# Side-chain recognition between a minibinder and metapyrocatechase 2

The target was the VOC domain of metapyrocatechase 2 from *Cupriavidus necator*.

Target sequence: SIDHYALEVPDLAVAERFLDAFGLTVARTPECLEVYAADQRCWARFYEGERKRLAYLSFSCFEGDFAGIRQQLAASGATLVEDPRYGDESGVWFFDPDGNLVQVKIG

Starting binder sequence: NKKMSPEEARRLLMIMYQIMILSRNLSSEENRRRIRELLEELKEFAKKYGADEEAKKIDEISKDVENGVLTIKHFIKIAKIIVTVMANGDGF

Computed backbone of the complex, before any changes:
């Protein structure tokens, strides 16, 4: 299932002020802003970039499915990414054929 | 021209979150209906902020959701539509 989504925005401080004003639960980390649900699960992240864009989508899978998913991604023409620039190396990262970045991790 | 209000920007982010939560059980007809309602709301935002091509894409996604299909590709499209609408409205 989908775990969280991440966006790039040009001014993280403006985004943080905006999100706080809406009553969303927001935490600043060294690399990003994290938005939390009432159950304290992060559902969105915001990173600083040149313009507003989708940074990546994150999906969780069962532990038993992970190896097969990674093998299937490599066979399907997806471009596996060894060092995603967002500082989270967990799971597998890949670009789809259109260049959209996706993470799949055990959850 | 048009400036998106802070409340509209919040709602766009929450639409994505709500679709994420509902997608955990697509066998539920009620969940599929609620996702389609959220997609209609997103479509209205897209029309309001000059994203008419994006609005057309929402109809295709909604049809697939009605049939119990919501894939990674669908989520990518939804997220990109939200970003386009926020950019057009200068949300943040």
């Amino acid at each position: 299932s989908i775990d969280h989504y991440a966006l790039e925005v040009p001014d993280l401080a403006v985004a943080e002020r905006f999100l706080d004003a809406f009553g969303l639960t927001v935490a600043r980390t060294p690399e990003c802003l994290e938005v939390y649900a009432a159950d304290q699960r992060c559902w969105a992240r915001f990173y600083e970039g040149e313009r507003k864009r989708l940074a990546y989508l994150s999906f969780s899978c069962f532990e038993g499915d992970f190896a097969g998913i990674r093998q299937q991604l490599a066979a399907s023409g997806a471009t596996l990414v060894e060092d995603p620039r967002y500082g989270d190396e967990s799971g597998v990262w890949f670009f789809d054929p259109d260049g959209n970045l996706v993470q799949v991790k055990i959850g | 021209n048009k400036k998106m209000s802070p409340e509209e920007a919040r709602r766009l982010l929450m639409i994505m979150y709500q679709i994420m939560i509902l997608s955990r059980n697509l066998s539920s007809e009620e969940n599929r209906r609620r996702i389609r309602e959220l997609l209609e709301e997103l479509k209205e935002f897209a029309k309001k902020y000059g994203a008419d091509e994006e609005a057309k894409k929402i109809d295709e996604i909604s049809k697939d959701v009605e049939n119990g299909v919501l894939t990674i590709k669908h989520f990518i499209k939804i997220a990109k539509i939200i970003v386009t609408v926020m950019a057009n409205g200068d949300g943040f």

All structures and binding effects described here were computed, and experiments would be needed to confirm them.

## The target's basic residues R41 and K52

The first trial made the binder edits I21E/A87D/G91A, and predicted affinity increased. In helix 1, I21 had lacked a consistent partner, whereas E21 formed a salt bridge with target R41. The binder's R24 lay near that same arginine, so the acid may also have eased repulsion between the positive charges. In helix 4, D87 rested against target K52 as alanine had, and in the following loop A91 gained a backbone hydrogen bond to that lysine. The edits' contributions could not be separated, and all were carried forward into the parent, the best design so far.

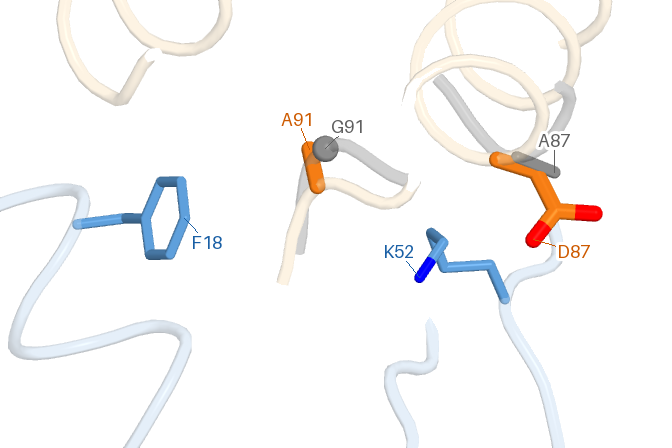
Binder edits G91A/A87D beside target F18 and K52, with old side chains in gray, new ones in orange and target residues in blue. The close-ups each come from a single predicted structure, whose polar contacts are dashed; the text follows the consensus of the predictions, so the two can differ.

## The hydrophobic surface around target F18

With P6L/A9M/A91Q, predicted affinity was lower, and the parent was kept. L6 met target F18 and F22 as proline had, and M9 made fuller contact with target F18. However, Q91 lost the backbone bond to target K52, and binder F92 left target V9, A15 and F18. The larger helix side chains may have competed with F92 for this surface.

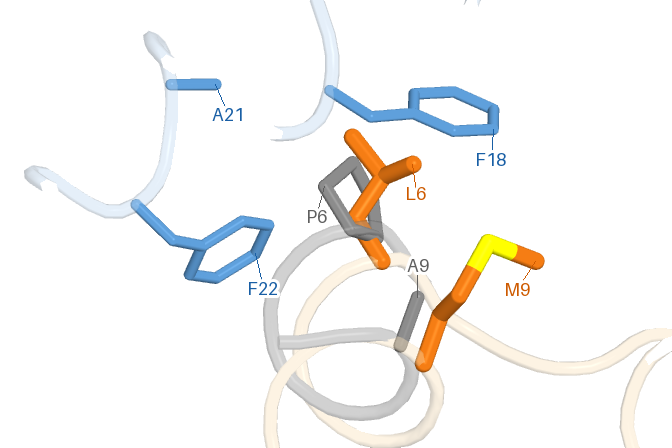
Binder edits P6L/A9M with target F18, A21 and F22.

M20W/K73D/F92V was strongly disfavored by the calculation. V92 still reached target V9 and A15, but gave up the phenyl ring's contacts with V14, F18 and F46. D73 brought a negative charge near target D96 and D98. W20 spread onto target D3, R41 and W43 while leaving Y5, and binder E21 lost its salt bridge. Each edit thus had a plausible cost, and none was retained.

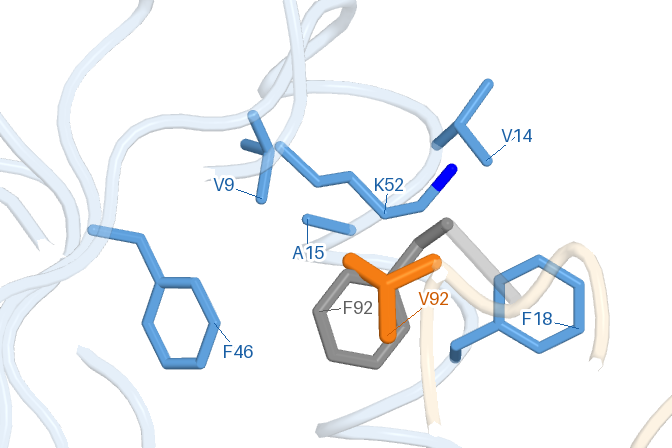
Binder edit F92V among target V9, V14, A15, F18 and F46.

A9G/R10Q raised predicted affinity and became the parent. R10 had hydrogen-bonded to the backbone of target F22. Q10 bonded to the backbones of target F18 and L19 as well, while lying against L19, F22 and L24. A neutral amide suits such a site, where a helix ends and leaves carbonyl groups available. G9 gave up only a glancing contact with target F18, and binder F92 exchanged target V9 for L19. The glutamine offered the clearer explanation, although it was not tested alone.

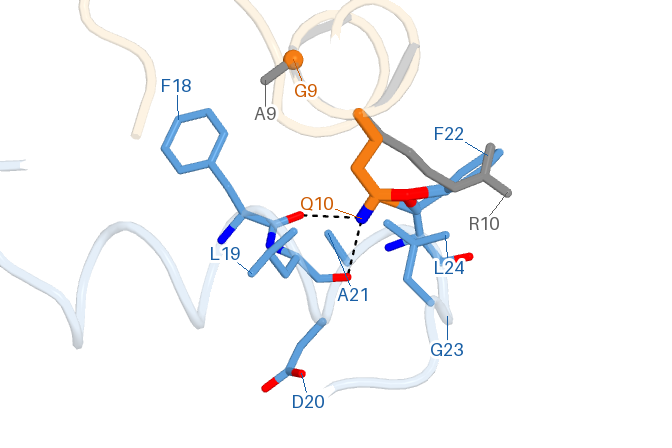
Binder edits R10Q/A9G beside the target segment from F18 to L24.

## The target's N-terminal strand and its surroundings

Predicted affinity decreased with M14I/R24E/D90V, leaving the parent unchanged. E24 removed the like-charge pairing with target R41 and still bonded to S1, but lost the arginine's hydrogen bond to the backbone of target I2. Position 14 shifted from target W43 to L24, V90 found no stable partner, and a salt bridge between binder D87 and target K52 disappeared. These losses apparently outweighed any relief of repulsion.

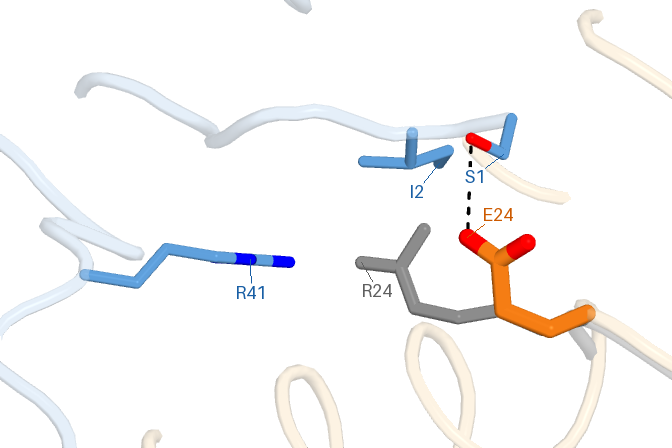
Binder edit R24E with target S1, I2 and R41.

The calculation also disfavored M16L/A79V, which was dropped. L16 still touched target Y5, and V79 still touched target L54, so the direct contacts did not explain the result. Farther away, binder Q10 lost its bonds to target F18 and L19, suggesting that branched side chains might have altered how the helices sat.

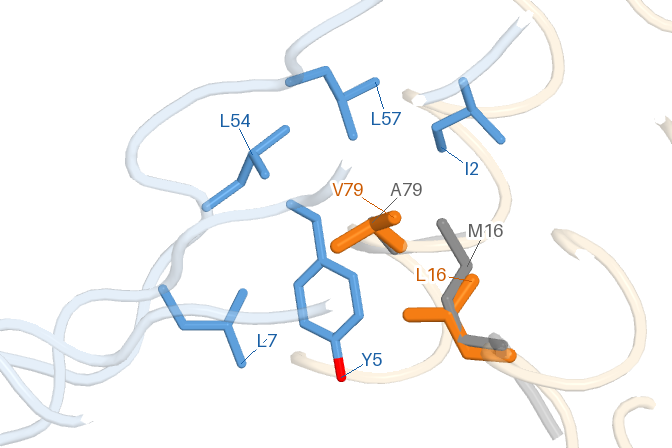
Binder edits A79V/M16L near target I2, Y5, L7, L54 and L57.

Q10N/M16Q/A91D had lower predicted affinity than the parent and was set aside. Asparagine, a methylene shorter than glutamine, kept the bond to target F18 but not those to L19 and F22. Q16 placed a polar amide against target Y5, and binder L13 lost its backbone bond to that tyrosine. D91 traded a backbone bond to target K52 for a salt bridge, which did not rescue the combination.

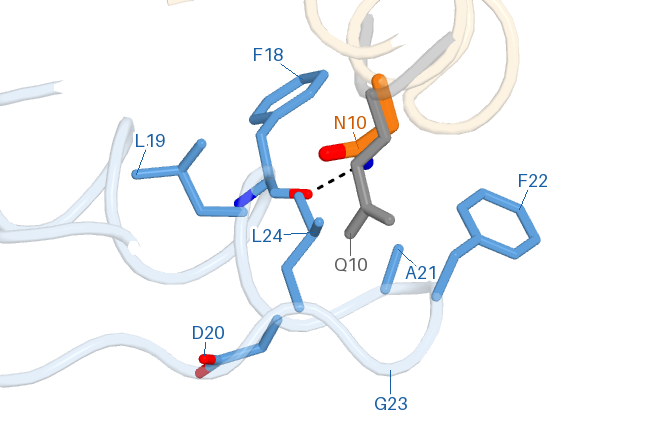
Binder edit Q10N near target F18, L19, F22 and L24.

L13V/M20Y/F92Y likewise reduced predicted affinity and was not kept. The smaller V13 preserved the backbone bond to target Y5 but no longer packed against Y5 or F46. Y20 moved from target H4 and Y5 toward S1, and binder E21 lost its salt bridge. Y92 retained phenylalanine's partners, target A15, F18, L19 and F46, making the helix edits the likelier source of the decrease.

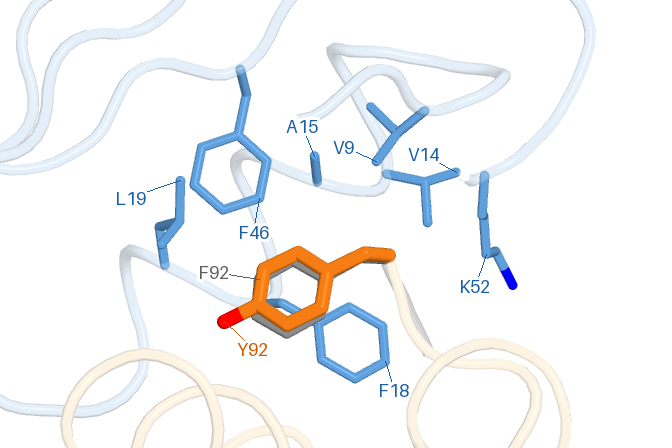
Binder edit F92Y with target A15, F18, L19 and F46.

For M16N/D90K, predicted affinity was again lower, and the parent stayed. N16 remained against target Y5, though a short amide offers an aromatic ring less nonpolar surface than methionine does. K90 made no lasting contact where aspartate had grazed target F18 and K52. Binder Q10 also lost its bonds to target F18 and L19, so part of the cost may have been indirect.

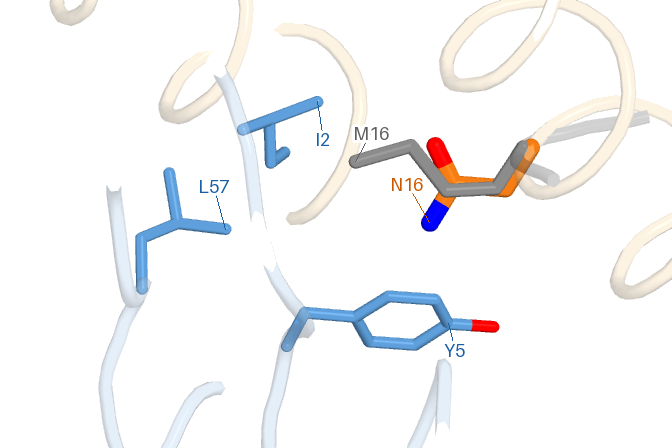
Binder edit M16N beside target I2, Y5 and L57.

## The target surface along binder helix 1

Q10F/M20W caused a large decrease in predicted affinity and was discarded. F10 lay against target F18, F22 and L24, but its ring could not replace glutamine's hydrogen bonds. W20 bonded to the backbone of target I2 while abandoning H4 and Y5. Binder L13 lost packing, and the salt bridge from E21 to target R41 broke, as in the earlier trials with an aromatic residue at position 20.

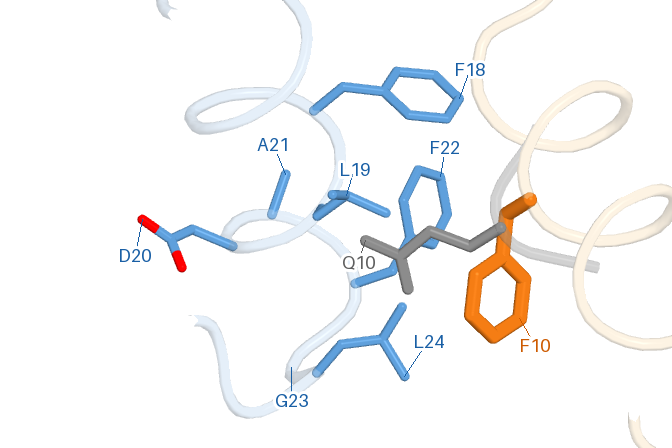
Binder edit Q10F beside target F18, L19, F22 and L24.

Q10V/L13F/Y17M was disfavored by the calculation, so the parent remained. F13 reached a broad patch that included target L19, L24, V35 and A44, while M17 kept target W43 and exchanged A37 for V35. Yet V10 could not bond to the target backbone, binder E21 lost its salt bridge, and binder R24 lost its bond to target S1. Wider hydrophobic contact seemed a poor exchange for these polar interactions.

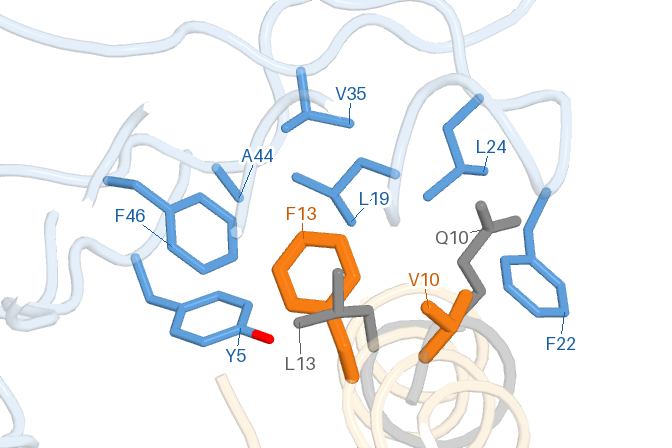
Binder edits L13F/Q10V among target Y5, L19, F22, L24, V35, A44 and F46.

Predicted affinity fell sharply with M16W/D90Q, which was also dropped. W16 extended beyond target Y5 to I2, W43 and L57, whereas Q90 had no regular partner. Binder P6 lost target F18, and binder Q10 lost its bonds to target F18 and L19. The bulky indole may have acted as a wedge, gaining local contact while displacing the start of the helix.

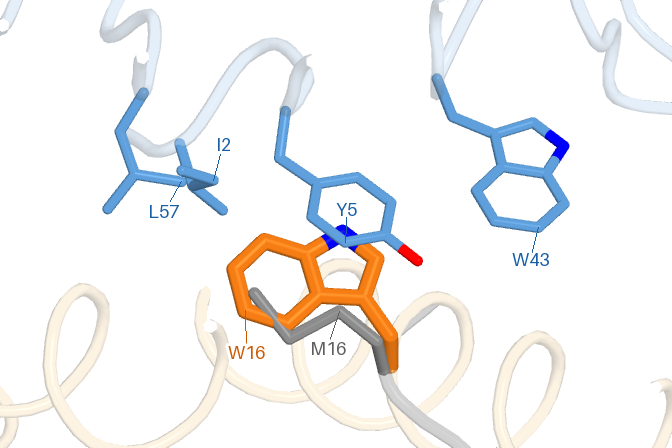
Binder edit M16W with target I2, Y5, W43 and L57.

## The target sheet beneath binder helix 4

Y49F/I72L/D90G gave slightly higher predicted affinity and became the parent. L72 kept isoleucine's contact with target F59 and also reached V102, perhaps because its different branching better fitted this nonpolar patch. Position 49 in helix 2 had no persistent target contact before or after, and G90 only brushed target F18 and K52, as aspartate had. The leucine supplied a plausible reason for the small gain, but its effect was not isolated.

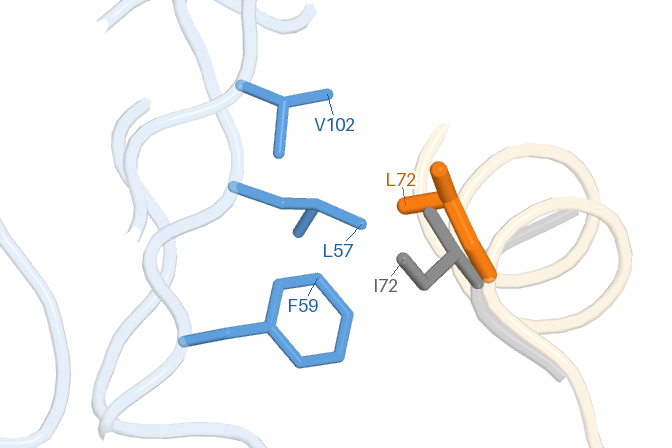
Binder edit I72L near target L57, F59 and V102.

## Target backbone sites at either end of helix 1

Q10R/Y17F lowered predicted affinity and was not adopted. The restored arginine touched target F22 but lacked glutamine's bonds to F18 and L19. F17 preserved tyrosine's contacts with target A37 and W43. This pointed again to the amide at position 10, although a role for the missing hydroxyl could not be excluded.

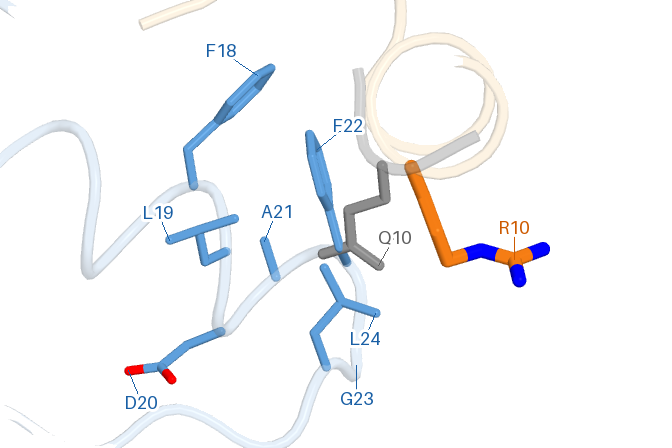
Binder edit Q10R with target F18, L19, F22 and L24.

With R24K/K57I/T84K, predicted affinity decreased and the parent was retained. K24 kept a positive charge near target R41 but lost the hydrogen bonds to target S1 and I2, which arginine's broad guanidinium group was probably better shaped to bridge. Binder positions 57 and 84 did not engage the target in either form, though they could have affected the binder's own helices.

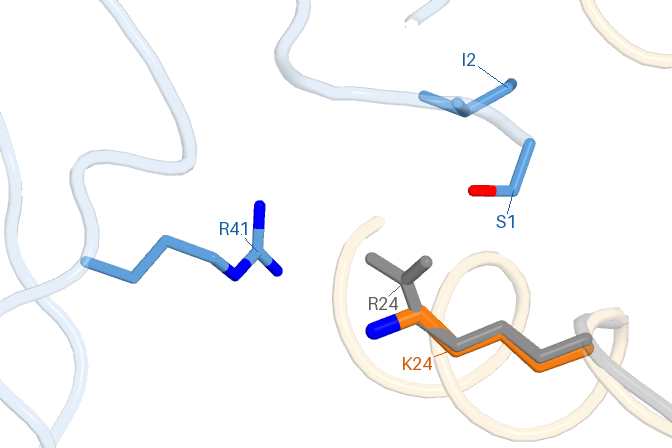
Binder edit R24K beside target S1, I2 and R41.

## The whole interface

The best design carried A9G/R10Q/I21E/Y49F/I72L/A87D/D90G/G91A. Its predicted affinity was far higher than that of the starting binder, and its interface was modelled with confidence.

Final binder sequence: NKKMSPEEGQRLLMIMYQIMELSRNLSSEENRRRIRELLEELKEFAKKFGADEEAKKIDEISKDVENGVLTLKHFIKIAKIIVTVMDNGGAF

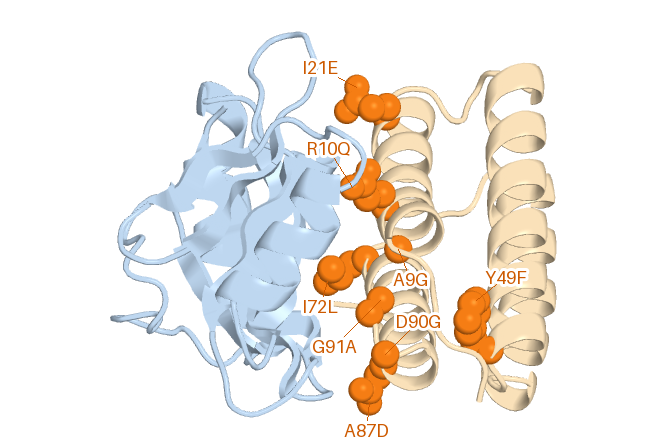
The final complex, with the target in pale blue, the binder in pale orange and side chains that differ from the start as orange spheres.

The predictions favored a hydrophobic face on helix 1 held between polar anchors. At one end, glutamine at binder position 10 bonded to the backbone of target F18 and L19. At the other, glutamate at 21 paired with target R41, and arginine at 24 bonded to target S1 and I2. Between them, binder L13, M14, M16 and M20 supplied medium-sized nonpolar side chains that, with the ring of Y17, covered the surface around target Y5 and W43.

In helix 4, the favored design laid nonpolar L72, F75, I76, A79 and V83 on the target sheet, with binder K80 bonding to target N100. Binder D87 and the backbone of A91 engaged target K52, and an aromatic ring at 92 covered the patch around target F18 and F46.

The calculations disfavored designs that replaced the binder's Q10, M16 or R24, put aromatic bulk at 20, shrank F92, or set an acid near target D96 and D98. Because edits always came in groups, these preferences remained inferences. The recurring pattern was that added contact did not raise predicted affinity when the polar anchors were lost along with it.